The target was a CdiI immunity protein domain-containing protein.

Target sequence: MFGGAEEALLSYKKTETAQEQQEMIKEIQSLIDSSYNENELQRIILDDIDCNYYYPNEWSSSKDWLVHMLFILKNS

Starting nanobody, numbered sequentially along the chain: QVQLVESGGGLVQAGGSLRLSCTASGRTSSIYAMAWFRQAPGKEREFLATVSWSSGSTYYMDSVKGRFTISRDKGKNTVYLQMDSLKPEDTAVYYCTAVSLGPSYYEYWGQGTQVTVSS

Predicted structure:
């Protein structure tokens, strides 16, 4: 585990194009709207979003974490 | 549909405090989280803090941690932002936002309230 989740997301945002950021936002929104249960969401987020941050240690709800990611990514 | 109304903005001297309120009305039963953003003239919009509606868990960006406190009153469908030790650089329009999941994701924004911090 390196730094906080916020530092990882902000670093990711700095290196991504506007198009790549928008695609990530859409993926996160799709997961929030899904019918996946907590276990399924954890697997998808840790495998597919390629985040080297193990959020379940600090976040008990994957949807809480996803909404938090959206707030950080929507800094204009 | 959810409507958000901010209040509590105004003019304050540096070092002073203000408490912002944002009350949600309409279809509020699916509110999942509420948050505060701000935007100063000529600058990009900045996320400040959020509170989870059910758990009450809070999160702050480093720029405001220790000076600003977010809280909620579920009974009044209201989120607050207590702003202490205000600086001229805190001058901005402050926006309340709400996210609802019921089950679809929707995002709502208030009209904003002006905060002006004079030196």

All structures and outcomes described here were computed, and none was measured in an experiment.

The variant containing E107V was predicted to bind about as tightly as the starting nanobody, which remained the parent sequence. In CDR3, Glu107 had formed a salt bridge with the target's Lys74. Valine instead lay against target Phe71 and Asn75 in a shifted pose, where the new contacts may have offset the lost charge pair.

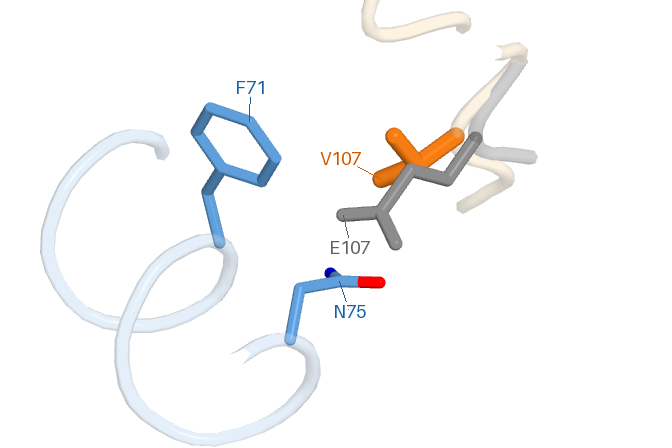
E107V near Phe71 and Asn75, with the old side chain gray, the new one orange and target residues blue. Here and below, any dashes link polar atoms that lie close in one sampled model; the discussion ignores those that don't recur across predictions.

Predicted binding improved under Y59F, and this variant became the parent sequence. Tyr59 in CDR2 had hydrogen-bonded to the target's Glu6 and touched His68. Phenylalanine, which lacks the hydroxyl, settled against target Ala5, Glu58 and Trp59, while binder Lys65 gained a salt bridge to Glu58. The benefit may have come from this rearrangement as much as from the ring itself.

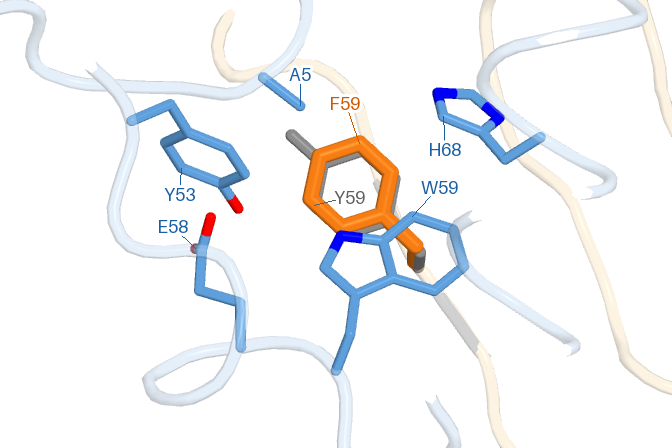
Y59F with target Ala5, Glu58, Trp59 and His68.

Relative to the parent sequence, Y32K/S57I seemed to favor complex formation in the model, and both mutations were kept. In CDR1, Tyr32 had contacted the target's Lys63, Asp64 and Val67, whereas lysine formed a salt bridge with Asp64. In CDR2, Ser57 had only grazed the target, and isoleucine reached its Trp59. Both the charge pairing and the nonpolar contact made chemical sense, but the pose shifted and neither mutation was tried alone.

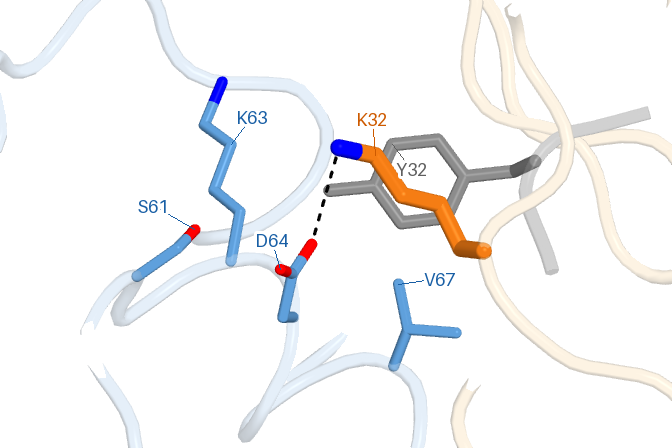
Y32K with target Lys63, Asp64 and Val67.

In the F59Y/Y105F variant, the predicted association was far weaker than in the parent sequence, and the pair was dropped. In the parent's pose, Phe59 lay against the target's Glu6 and Ile72, and Tyr105 in CDR3 against Leu70. The variant could not be placed reliably on the target, so there were no new contacts to explain the loss.

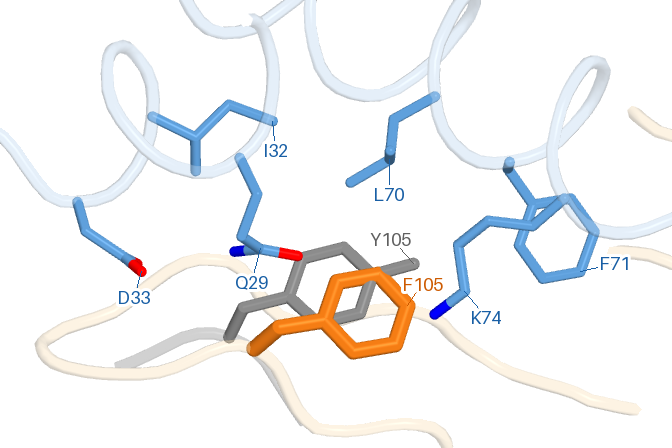
Y105F laid onto the parent's pose, near target Ile32, Leu70 and Lys74.

When F59Y was put into the binder alone, predicted affinity held, and the parent sequence stayed. Tyrosine touched the target's Glu6 and Ile72 just as phenylalanine had, so either ring appeared acceptable in this pose. This suggested that the preceding loss came from Y105F or from the combination.

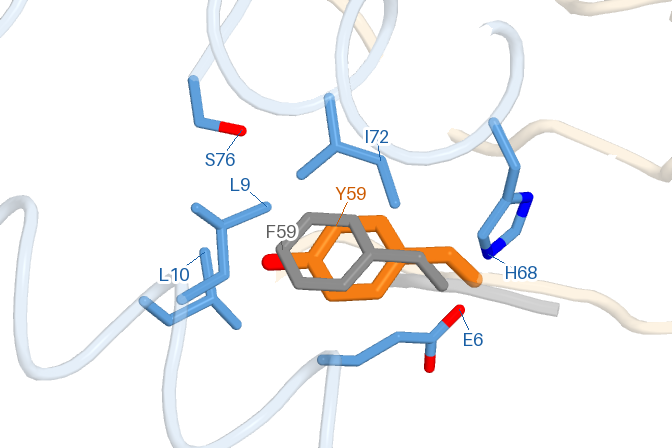
F59Y with target Glu6, Leu10 and Ile72.

The sequence containing A33E bound more tightly in the prediction and became the parent. Ala33 in CDR1 had made no consistent contact, but glutamate reached the target's His68, resting against it and forming a hydrogen bond. A carboxylate is a good partner for a histidine NH, and this added interaction probably explained the gain.

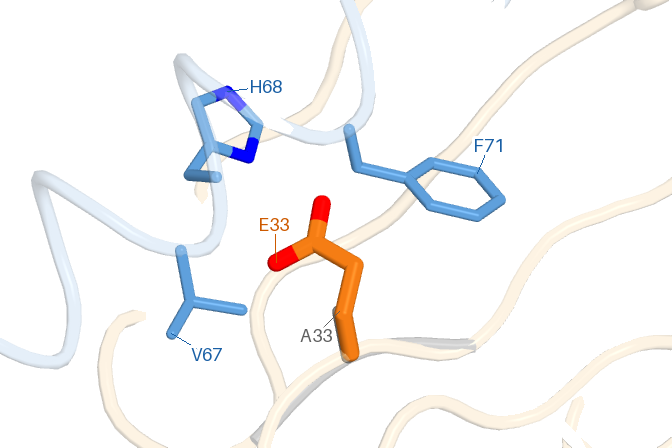
A33E with target Val67, His68 and Phe71.

Modelled binding was severely impaired under A35Y, which was discarded. Ala35 in CDR1 had sat against the target's Phe71. Tyrosine touched both Phe71 and Ile72, but the pose shifted, and binder Phe47 and Thr50 lost their hold on Phe71. The large ring probably crowded the space that accommodated this target side chain.

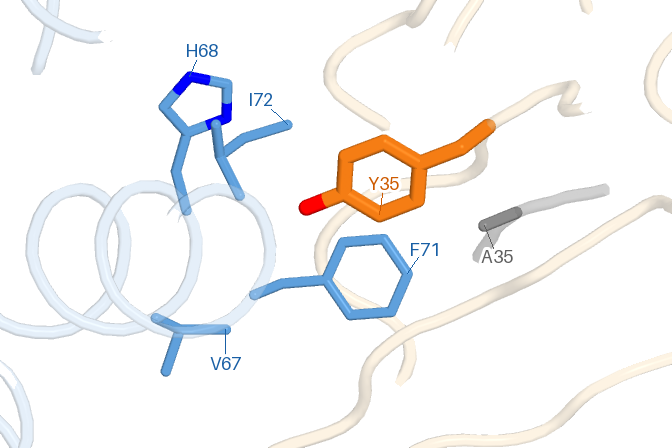
A35Y with target His68, Phe71 and Ile72.

S52Q/F59S seemed to leave predicted complex formation unaffected and was not adopted. In CDR2, glutamine kept Ser52's contact with the target's Trp59 and added a hydrogen bond to the Glu58 backbone. Ser59 hydrogen-bonded to target Glu6 but gave up the ring's contacts with Leu10 and Ile72. In the shifted pose, polar gains may have balanced the lost packing.

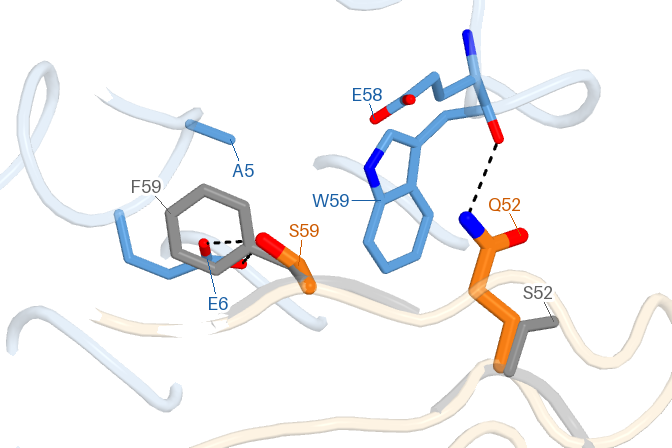
S52Q/F59S with target Glu6, Glu58 and Trp59.

In the L101F variant, the modelled interaction was weaker, so the parent sequence was retained. Leu101 in CDR3 had touched the target's Ile32 and Lys63, while phenylalanine touched only Ile32. Binder Glu107 also lost contact with target Phe71. A flat, bulky ring may have fitted this spot less well than a branched aliphatic chain.

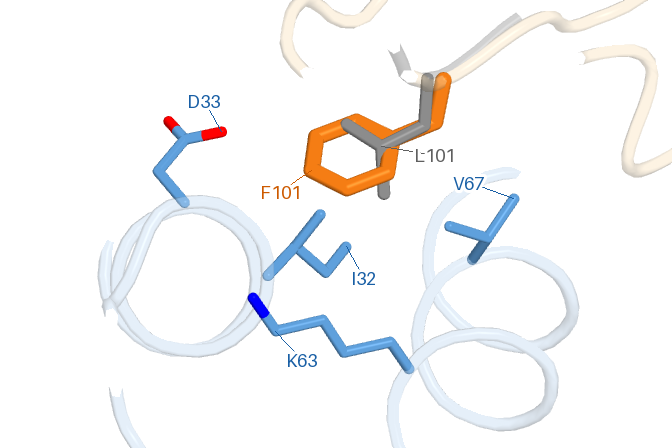
L101F with target Ile32, Lys63 and Val67.

With S55G in the binder, expected affinity held steady, and the parent sequence was unchanged. Ser55 in CDR2 had touched the target's Trp59, and glycine made no lasting contact. Other contacts were both gained and lost, and the serine apparently contributed little.

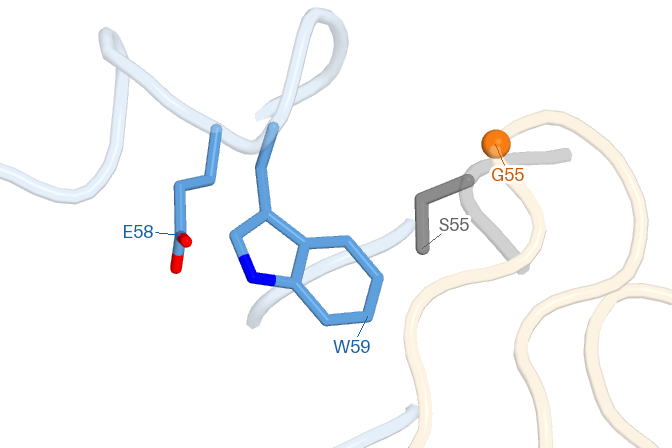
S55G with target Glu58 and Trp59.

The sequence containing I57M/F59V/L101F was predicted to bind far more loosely and was set aside. Methionine preserved Ile57's contacts with the target's Glu58 and Trp59, Val59 no longer reached target Leu10, and Phe101 added target Val67. Elsewhere, binder Ser54 lost a hydrogen bond to target Asp64, and binder Val99 lost Val67. L101F had been unfavorable alone, but its share of this larger drop was unclear.

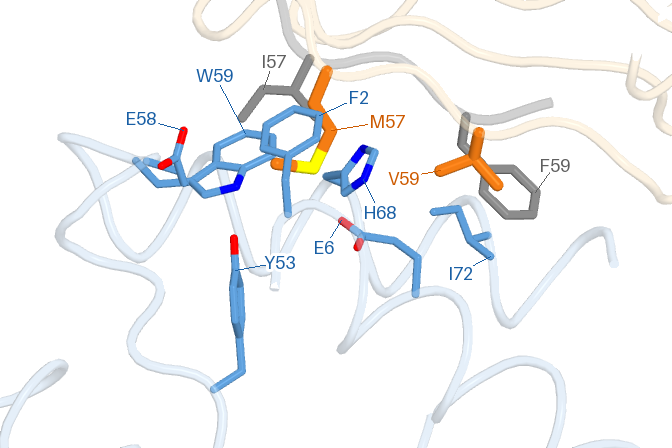
I57M/F59V with target Glu6, Glu58, Trp59 and Ile72.

Computed binding was impaired under T97N/L101I/Y105F, and these CDR3 mutations were not carried forward. Asn97 reached the target's Phe71, which threonine had hardly touched. Ile101 kept target Ile32 and exchanged Lys63 for Val67, while Phe105 stayed on Leu70. Binder Glu107 lost both its Phe71 contact and its salt bridge with Lys74. A polar amide beside an aromatic ring, or the missing tyrosine hydroxyl, could have contributed.

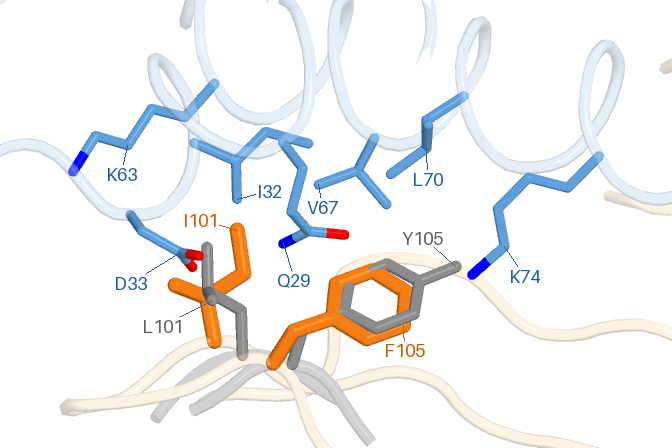
L101I/Y105F with target Ile32, Val67, Leu70 and Lys74.

Compared with the parent sequence, E33S/F59N appeared to disfavor the modelled complex and was rejected. Ser33 retained glutamate's hydrogen bond to the target's His68, though without the charge. Asn59 kept target Glu6 and hydrogen-bonded to Glu58, but lost Leu10 and Ile72. The pose shifted, taking binder Ala35 and Phe47 off target Phe71. A similar loss had been tolerated with S52Q/F59S, so packing alone did not explain the result.

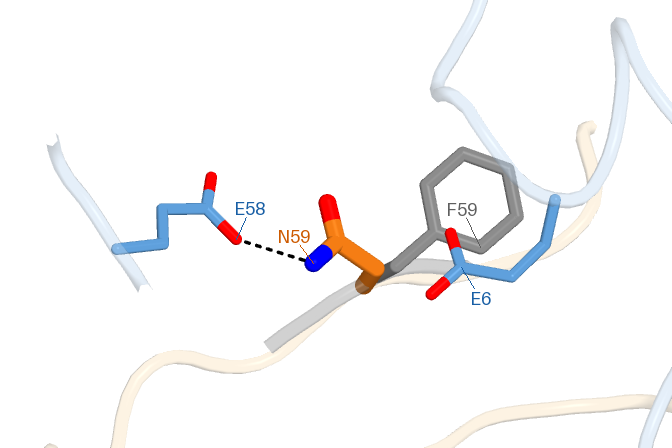
F59N with target Glu6 and Glu58.

In the S55N/T97I/L101I variant, the predicted association was much stronger, and it became the parent sequence. Asn55 kept serine's contact with the target's Trp59 and added a hydrogen bond to the Glu58 backbone. Ile97 packed against target Phe71, which threonine had only brushed, and Ile101 again traded Lys63 for Val67 while keeping Ile32. The backbone of binder Tyr60 also gained a hydrogen bond to target Glu6. Both isoleucines plausibly suited these nonpolar surfaces, although no mutation could be credited individually.

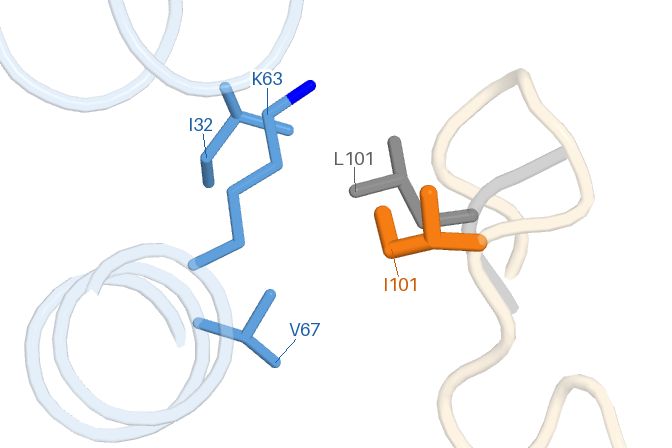
L101I with target Ile32, Lys63 and Val67.

When I97F/V99I was introduced, predicted affinity fell, and the parent sequence was kept. These larger CDR3 side chains found no new partners: both still touched the target's Phe71, and residue 99 still touched Val67. Binder Tyr60 lost its hydrogen bond to Glu6 and binder Glu107 left Phe71, suggesting that the extra bulk disturbed a close fit.

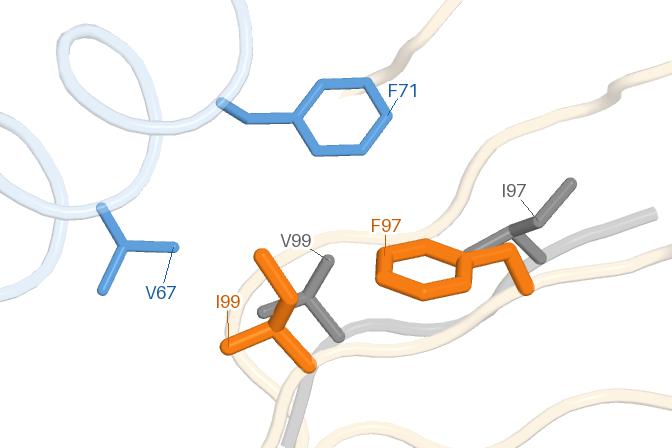
I97F/V99I with target Val67 and Phe71.

The sequence containing E33D/F59Y/Y105F bound far more loosely in the model and was not kept. Asp33 maintained the hydrogen bond to the target's His68, and Tyr59 kept Leu10 and Ile72 but lost Glu6. Phe105 extended from target Leu70 onto Val67 and Phe71, while binder Val99 lost Val67 and binder Tyr60 lost its bond to Glu6. These changes did not clearly account for so large a drop, but F59Y and Y105F had also fared badly together before.

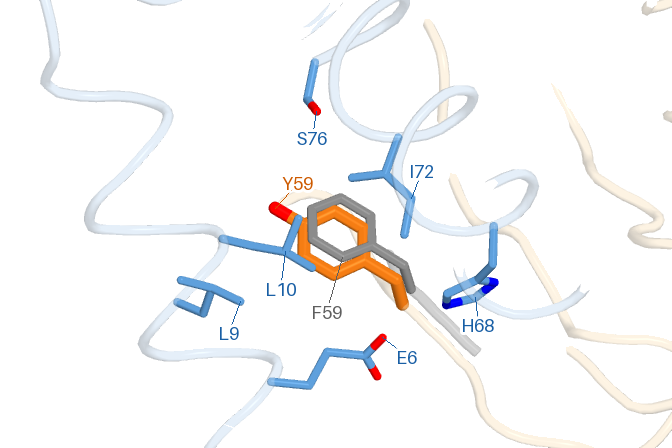
F59Y with target Glu6, Leu10 and Ile72.

The best design carried Y32K/A33E/S55N/S57I/Y59F/T97I/L101I. It had a confidently modelled interface and was predicted to bind far better than the starting nanobody.

Final sequence: QVQLVESGGGLVQAGGSLRLSCTASGRTSSIKEMAWFRQAPGKEREFLATVSWSNGITFYMDSVKGRFTISRDKGKNTVYLQMDSLKPEDTAVYYCIAVSIGPSYYEYWGQGTQVTVSS

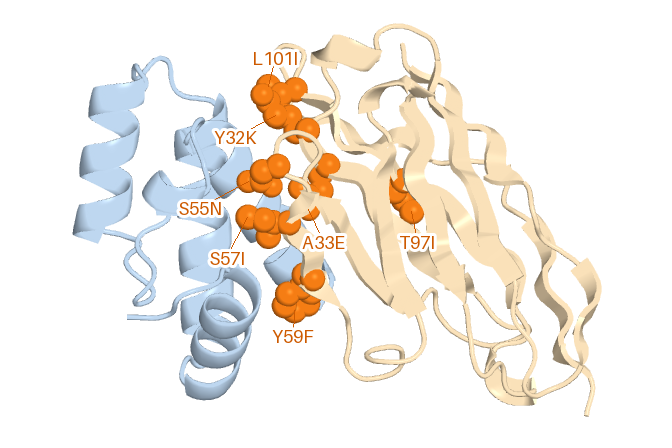
The final complex, with the target pale blue, the binder pale orange and side chains that differ from the start as orange spheres.

The predictions favored a close nonpolar fit around the target's Phe71, supplied by a small Ala35, framework Phe37 and Phe47, Thr50, Ile97 and Val99 of the binder. Nearby, they favored an aliphatic residue at binder position 101 against target Ile32 and Val67, and the original Tyr105 against Leu70. In CDR2, the best design placed Ile57 on target Trp59 and an aromatic ring at position 59 on Leu10 and Ile72, although position 59 tolerated some variation.

Around this core, the predictions favored complementary polar groups. Binder Glu33 against target His68 had the clearest support, while Lys32 against Asp64 and Asn55 against the Glu58 backbone came with other mutations. Binder Glu107 paired with target Lys74 but had been replaceable in the starting design. The main things to avoid were aromatic bulk at binder positions 35 and 101, enlarging 97 and 99 together, and probably Y105F, which was never tried alone but appeared only in variants predicted to bind worse.